Tuning an antibody against a Lachnospiraceae acyltransferase

The target is an acyltransferase from Lachnospiraceae, possibly a single domain of it: MTTGPCYIKIIENAKCRIGDKVFMNHNCSITCAKEITIGGNCNLANNIVIVDHDHNIGDTGVVAGLNSKLIYIGNNVWIGANVTILKGVIIGDDAIVAAGAVVRQDIPNCEIWGGVPARKICKLGERYVN

The starting antibody Fv, numbered sequentially along each chain: VH: EVQLQESGPSLVKPSQTLSLTCSVTGDSISDDSWSWIRKFPGNKLEYMGYIDYNGNTYYHPSLKSRISITRDTSKNQHYLQLSSVTTEDTATYYCANGNMSYWGEGTLVTVSA VL: DIVLTQSPATLSVTPGDSVSLSCRASQSIRNSLHWYQQKSHESPRLLIKYAKFLASGIPSRFSGSGSGTDFTLSINSVETEDFGMYFCQQSESLPYTFGGGTKLEIK

Predicted complex (target, then binder):
């Protein structure tokens, strides 16, 4: 389900799978060069970018070729507005990604991450441990 | 590419403080958590603790009275101190990033009189 | 603390054999189980993350499976470079813990 235009581009033989009961707000962009999986019951806010590749950088700038690594997003994940998810990232079940984050590392189950680059804010149920 | 390198003395006397440095290149230590792990003779691995990107620490309960993990973001280094060492602290010490996907080369520390 | 029990302690095989290594957790760790390889005089190398996902640069002959308490690392057609120690590690709860290891050695 989506509330407005979303862009999904699948390059060559790449695979993109979106599970049941996924909500996507408007202007989400998924560009898949290898493999992107989104589990069920996920909520994606507006302007989310999911990209499983980047370009190589040489001495004169961007050079030919893609470096692709799969992205896997588990079940019951909440992704805030303007989040970017980069290649090779595994997001566990029940995770929350705060708005504006750039995710370059795996996010464990039941954790809240945010920032640029995204970092752990807390684990659900452990918020006031100190 | 992220690279980690441990440095410090290889021999420490009992009751002294073991002090190690982890130098990080290819990433800012402000952007991740940083862990220390040790491997005892006999291949037993023990997670010792971490320092996160805000400077908050976690220590293994069995080490909590003796361990300190600190950092210097201007030098892109983090540090392990283990006080009151005994021969049972003889191990290879590794630094790693928070999710332990990148490891240093390790440094053997022997505690001997 | 969550105890990880690896079996067998030693596995003797001929290159070309396919093998499975076991890791059992004392309580559910969901999918928060990772596999490391450590050869003599080297640091641990991440092979599998979150039970089943290959780490960067790891050959496809390695695979992982399991969830909850029972996990398996499989090597399809062992190569001479694969001999060494294998450790499982859990990240579900602190302190993170490692299994005792399985030594994969040439028969």
């Amino acid at each position: 389900m989506t509330t407005g235009p979303c862009y999904i581009k699948i390059i060559e033989n790449a695979k993109c799978r979106i599970g049941d009961k996924v909500f996507m707000n408007h202007n989400c962009s998924i560009t898949c060069a290898k493999e992107i999986t989104i589990g069920g019951n996920c909520n994606l806010a507006n302007n989310i970018v999911i990209v499983d590749h980047d370009h190589n950088i040489g001495d004169t700038g961007v050079v030919a070729g893609l470096n692709s690594k799969l992205i896997y997003i588990g079940n019951n994940v909440w992704i805030g507005a303007n989040v970017t998810i980069l290649k090779g990232v595994i997001i566990g079940d029940d995770a929350i990604v705060a708005a504006g984050a750039v995710v370059r590392q795996d996010i464990p189950n039941c954790e809240i991450w945010g920032g640029v680059p995204a970092r752990k804010i807390c684990k659900l149920g452990e918020r006031y441990v100190n | 590419e992220v690279q980690l390198q441990e440095s410090g003395p290889s021999l420490v006397k009992p009751s002294q403080t073991l002090s190690l440095t982890c130098s990080v290149t290819g990433d800012s230590i402000s952007d991740d958590s940083w862990s220390w792990i040790r491997k005892f003779p006999g291949n037993k691995l023990e997670y010792m603790g971490y320092i996160d990107y805000n400077g908050n620490t976690y220590y293994h309960p069995s080490l909590k009275s003796r361990i300190s993990i600190t950092r210097d973001t201007s030098k892109n280094q983090h540090y392990l101190q283990l006080s009151s060492v005994t021969t049972e602290d003889t191990a290879t010490y590794y630094c790693a990033n928070g999710n332990m996907s990148y490891w240093g080369e390790g440094t053997l520390v022997t505690v001997s009189a | 603390d969550i105890v990880l029990t690896q079996s067998p302690a030693t596995l003797s095989v001929t290159p070309g054999d396919s093998v499975s290594l076991s890791c059992r957790a004392s309580q559910s760790i969901r999918n928060s189980l990772h596999w490391y390889q450590q050869k003599s005089h080297e640091s641990p190398r991440l092979l599998i993350k979150y039970a089943k996902f290959l780490a960067s640069g790891i050959p496809s002959r390695f695979s992982g499976s399991g969830s909850g308490t029972d996990f398996t690392l499989s090597i399809n057609s062992v190569e001479t470079e694969d001999f060494g120690m294998y450790f499982c590690q859990q990240s579900e709860s602190l302190p993170y813990t490692f299994g005792g290891g399985t030594k994969l050695e040439i028969k």

Every structure and binding outcome described here comes from computational prediction, not measurement.

The first mutant was light E92Y. In CDR-L3, Glu92 used its backbone to hydrogen bond with the target's Lys123. Predicted binding was reduced. Tyr92 kept that bond, and heavy Asp31 gained a salt bridge to target Arg119, but links to target Arg104, Gln105 and Gly88 disappeared. The ring may have shifted the fit without adding a contact of its own.

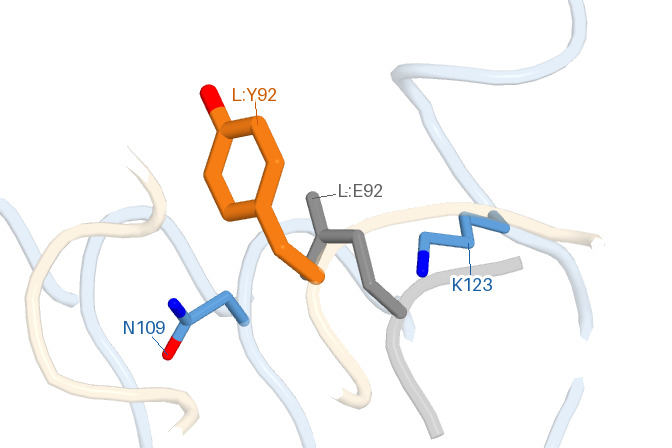
Light E92Y near target Asn109 and Lys123, with the old side chain gray, the new one orange and target residues blue. Only one of the repeated predictions is pictured each time, with dashes for its possible hydrogen bonds; the text counts only contacts that most of the models share.

Heavy N99Q lengthened a CDR-H3 residue that only grazed the target's Gln105. Predicted binding improved, and this mutant became the running best. Gln99 hydrogen bonded to the backbone of target Asp106, so the extra methylene probably brought the amide within reach of a partner.

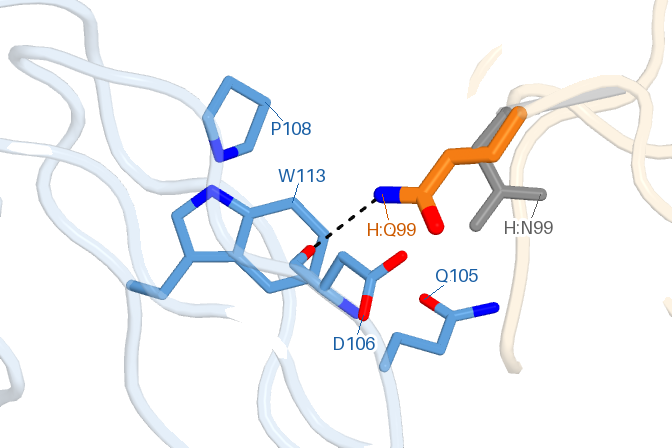
Heavy N99Q with target Gln105, Asp106, Pro108 and Trp113.

Light S56E replaced a CDR-L2 serine that hydrogen bonded to target Lys69. Predicted binding was essentially unchanged, and the serine stayed. Glu56 lay against the lysine and formed a salt bridge, perhaps an even trade because charged groups must give up favorable contact with water to pair.

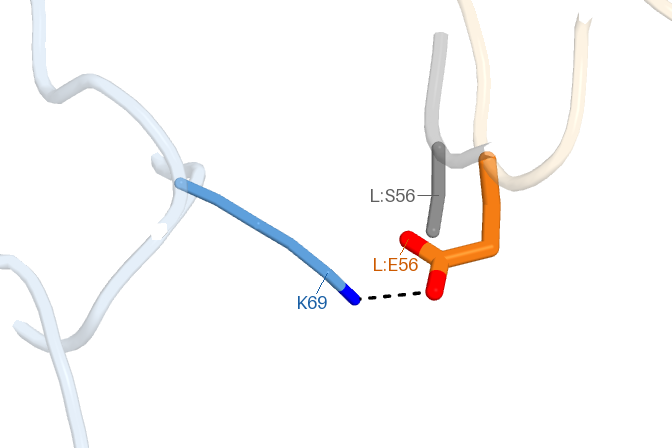
Light S56E beside target Lys69.

Also in CDR-L2, light F53K changed a phenylalanine that rested on the target's Leu70, Tyr72 and Ile90. Predicted binding was sharply reduced, and no reliable bound arrangement emerged. A flexible, charged lysine is probably a poor stand-in for an aromatic ring on this hydrophobic patch.

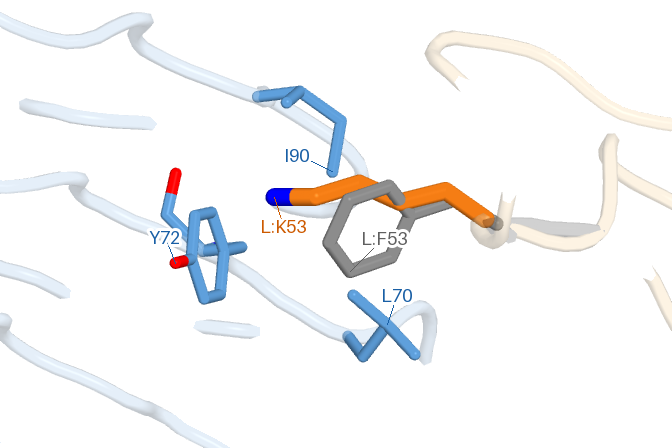
Light F53K laid onto the earlier design's pose, with target Leu70, Tyr72 and Ile90.

Next came heavy S30T+N56R. Ser30, in CDR-H1, bonded through its backbone to target Arg119, while Asn56, in CDR-H2, had no lasting contact. The pair improved predicted binding and joined Gln99 in the running best. Thr30 preserved the backbone bond, and the long Arg56 side chain reached the backbone of target Ile121. That new hydrogen bond may have helped, but neither substitution was tested alone.

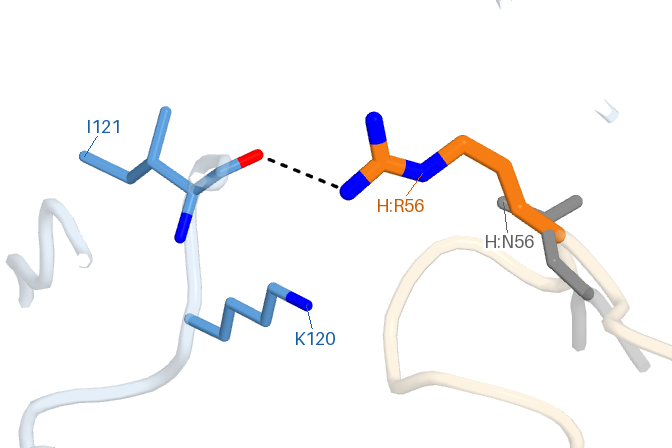
Heavy N56R with target Lys120 and Ile121.

Light F53T+S56D altered both the ring on the hydrophobic patch and the serine, which by now only brushed target Lys69. The result was a large reduction in predicted binding. Asp56 made a salt bridge with Lys69, but Thr53 touched only Ile90 of the patch, and contacts with target Arg119, Pro117 and Asn109 fell away. The charge pair apparently could not make up for these losses.

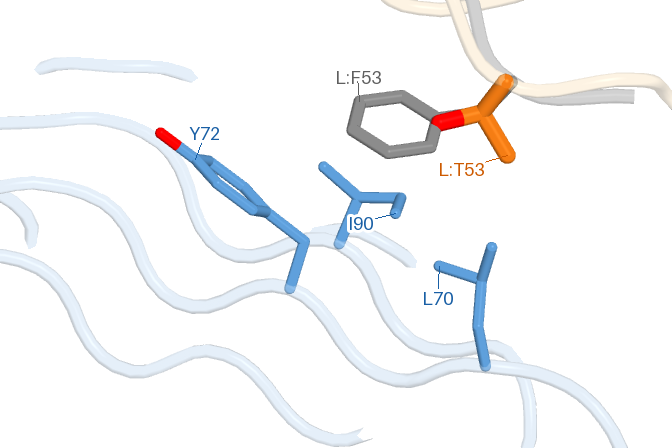
Light F53T against target Leu70, Tyr72 and Ile90.

Heavy Y58D+light F53L changed a CDR-H2 tyrosine with no consistent target contact, along with the same phenylalanine on Leu70, Tyr72 and Ile90. Predicted binding was greatly reduced, and the antibody could not be placed with confidence. Leucine is hydrophobic but lacks a broad, flat face, which may matter here, though Asp58 could share the blame.

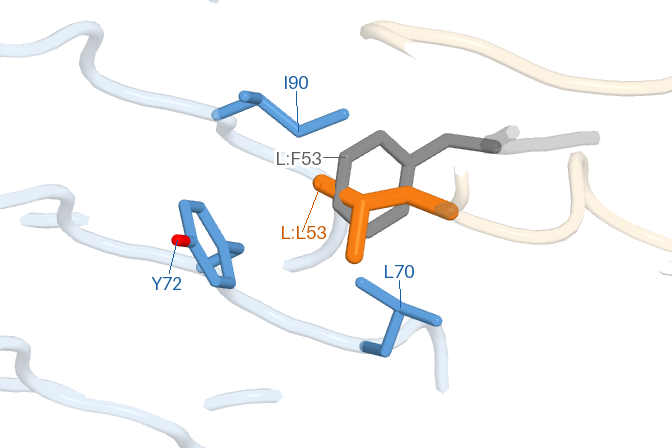
Light F53L with target Leu70, Tyr72 and Ile90.

Light F53T was then tried alone, again removing the ring from that patch. This too reduced predicted binding by a wide margin. Thr53 reached target Leu70 and Ile90 but missed Tyr72, and light Asn31 lost its hydrogen bond to target Asn109. The threonine was therefore sufficient for a large predicted loss without Asp56, likely because it covers too little of the patch.

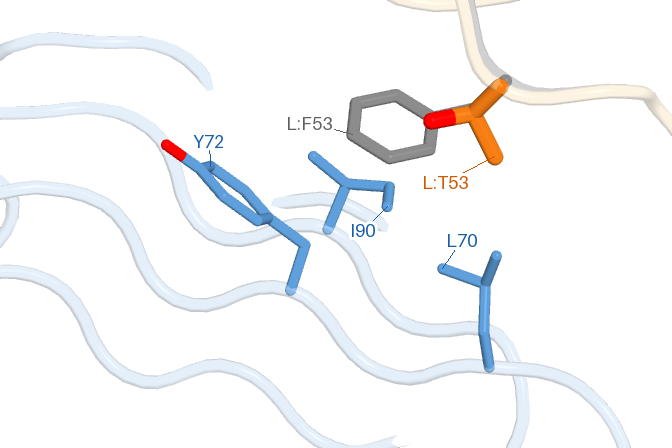
The single substitution light F53T, with target Leu70, Tyr72 and Ile90.

Heavy Q99Y replaced the glutamine that lay against target Asp106 and bonded to its backbone. Predicted binding was reduced. Tyr99 instead met target Pro108 and Trp113 and hydrogen bonded to Glu111. Heavy Asp31 gained a salt bridge to target Arg104, while heavy Asp32 lost its bond to Gln105. The backbone bond, which neither asparagine nor tyrosine made, seems to have been worth more than the new contacts.

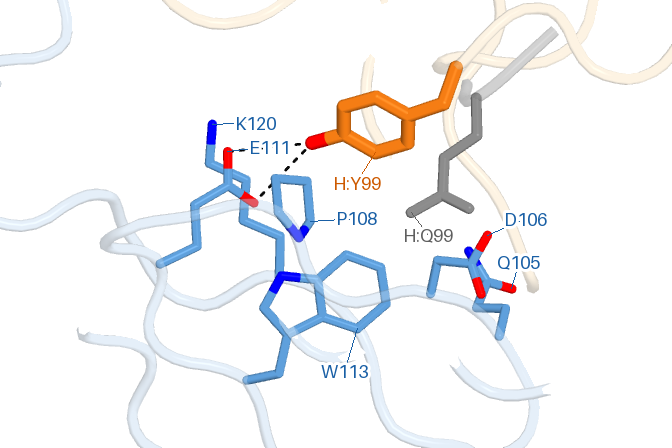
Heavy Q99Y among target Gln105, Asp106, Pro108, Glu111, Trp113 and Lys120.

Heavy D31K reversed the charge of a CDR-H1 aspartate that sat against target Pro117 and formed a salt bridge with Arg119. The mutant showed reduced predicted binding. Lys31 made only glancing contact with target Arg104 and Gln105, and heavy Arg56 lost its bond to Ile121. Leaving the proline and placing a positive charge near the target's arginines were both plausible costs.

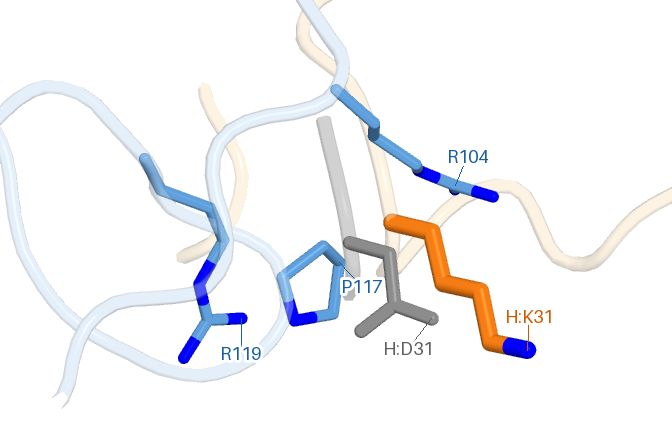
Heavy D31K with target Arg104, Pro117 and Arg119.

Heavy D31Y+S101T changed the same aspartate at Pro117 and Arg119, plus a CDR-H3 serine with no stable target contact. Predicted binding was improved, and both substitutions entered the running best. Tyr31 stayed against Pro117 without the salt bridge, while Thr101 still made no steady contact. Aromatic rings often pack well on proline, but an indirect effect of Thr101 on its loop cannot be excluded.

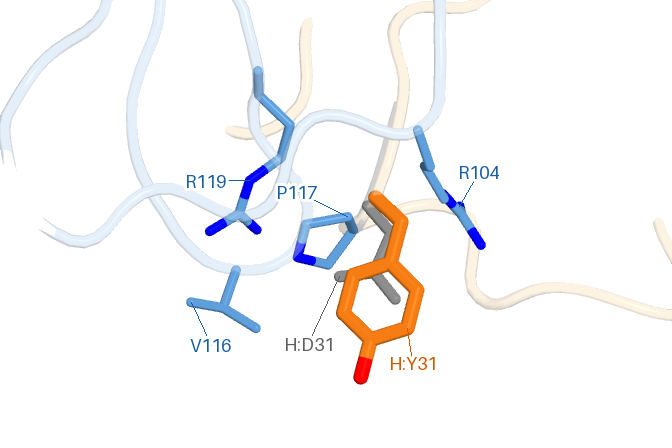
Heavy D31Y with target Arg104, Val116, Pro117 and Arg119.

Light K49Y replaced a framework lysine that hydrogen bonded to the backbone of target Gly88 and lay against Asp106, forming a salt bridge. Predicted binding was heavily reduced, with no dependable model of the complex. Tyrosine cannot supply the positive charge, and its rigid ring may not fit where the slender lysine did.

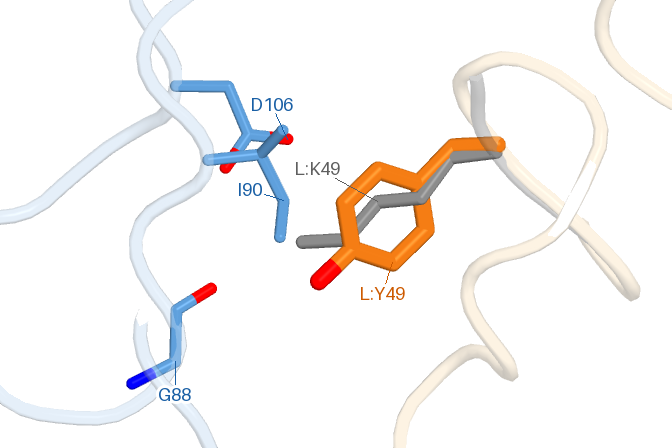
Light K49Y laid onto the earlier design's pose, with target Gly88, Ile90 and Asp106.

In light R30Q+Y50N, the outgoing CDR-L1 arginine had paired with target Asp94 and rested on Asn109, while the CDR-L2 tyrosine had covered Ile90 and Asp106. Together the substitutions reduced predicted binding. Gln30 scarcely reached Asn109, Asn50 only skimmed Ile90 and Asp106, and neighboring contacts with target Asp106, Asn109 and Lys123 were lost. Both smaller side chains probably loosened the interface, though their shares cannot be separated.

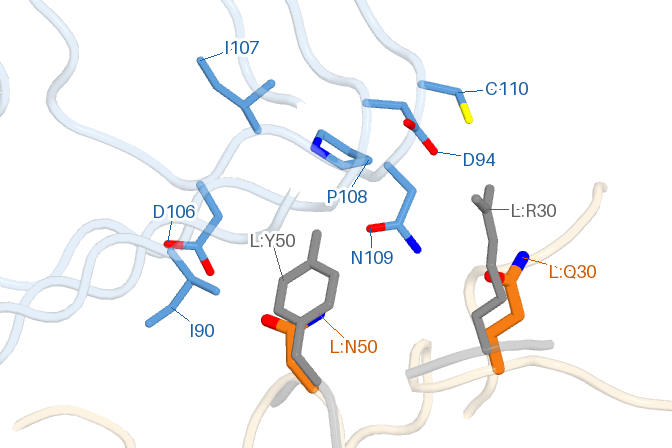
Light Y50N and R30Q with target Ile90, Asp94, Asp106, Ile107, Pro108, Asn109 and Cys110.

Heavy D32W+light Y50H changed a CDR-H1 aspartate in faint contact with target Gln105 and Arg119, and the tyrosine on Ile90 and Asp106. Predicted binding was much reduced. Yet Trp32 settled against Gln105, and His50 kept both of the tyrosine's contacts while adding a hydrogen bond to Asp106. The contacts do not explain this result, and either substitution could be responsible.

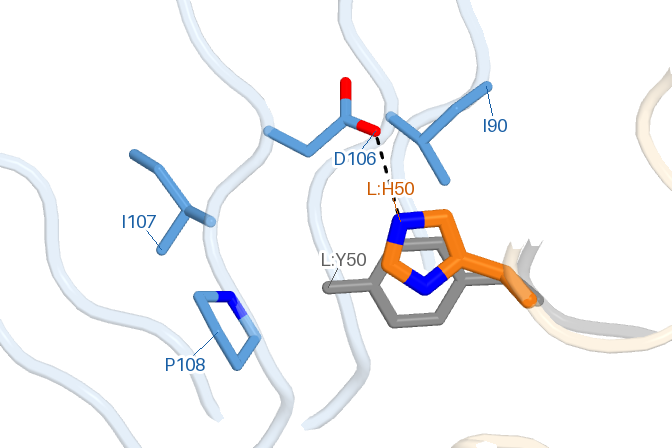
Light Y50H with target Ile90, Asp106, Ile107 and Pro108.

The best design overall carried heavy S30T+D31Y+N56R+N99Q+S101T and the original light chain. Its modelled interface was confident, and its predicted binding was greatly improved over the start.

Its sequence was: VH: EVQLQESGPSLVKPSQTLSLTCSVTGDSITYDSWSWIRKFPGNKLEYMGYIDYNGRTYYHPSLKSRISITRDTSKNQHYLQLSSVTTEDTATYYCANGQMTYWGEGTLVTVSA VL: DIVLTQSPATLSVTPGDSVSLSCRASQSIRNSLHWYQQKSHESPRLLIKYAKFLASGIPSRFSGSGSGTDFTLSINSVETEDFGMYFCQQSESLPYTFGGGTKLEIK

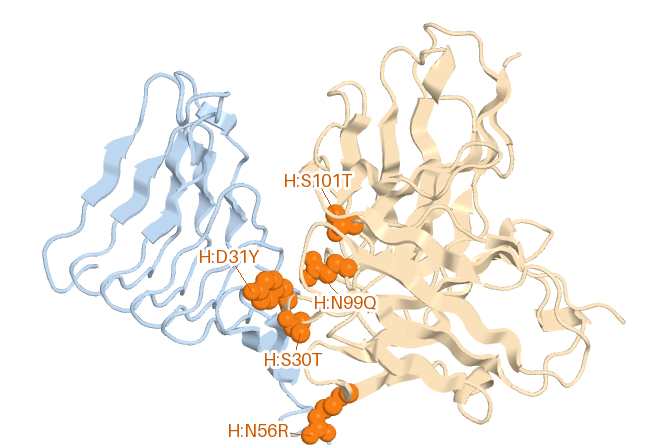
The whole final complex, with the target pale blue, the antibody pale orange and side chains that differ from the start as orange spheres.

For this target, the predictions favor a light chain with an aromatic ring at position 53 to cover the target's Leu70, Tyr72 and Ile90, and a lysine at 49 to engage Gly88 and Asp106. They also favor keeping light Tyr50 over target Ile90 and Asp106 and light Arg30 beside Asp94 and Asn109, although those two were changed only in pairs.

On the heavy chain, they favor glutamine at 99, long enough to hydrogen bond with the target's Asp106 backbone. Tyr31 against target Pro117 has more tentative support, as do its partner Thr101 and the Thr30 and Arg56 pair, especially since the arginine's bond to Ile121 was not evident in the final model. Heavy Asp27 and Tyr53, never varied, complete this side at target Arg104, Arg119 and Lys120.

The predictions argue against small or charged residues at light 53, a positive charge at heavy 31, and tyrosine at light 49, light 92 or heavy 99. An added salt bridge to target Lys69 brought no predicted gain, and extra contacts alone were an unreliable guide to predicted binding.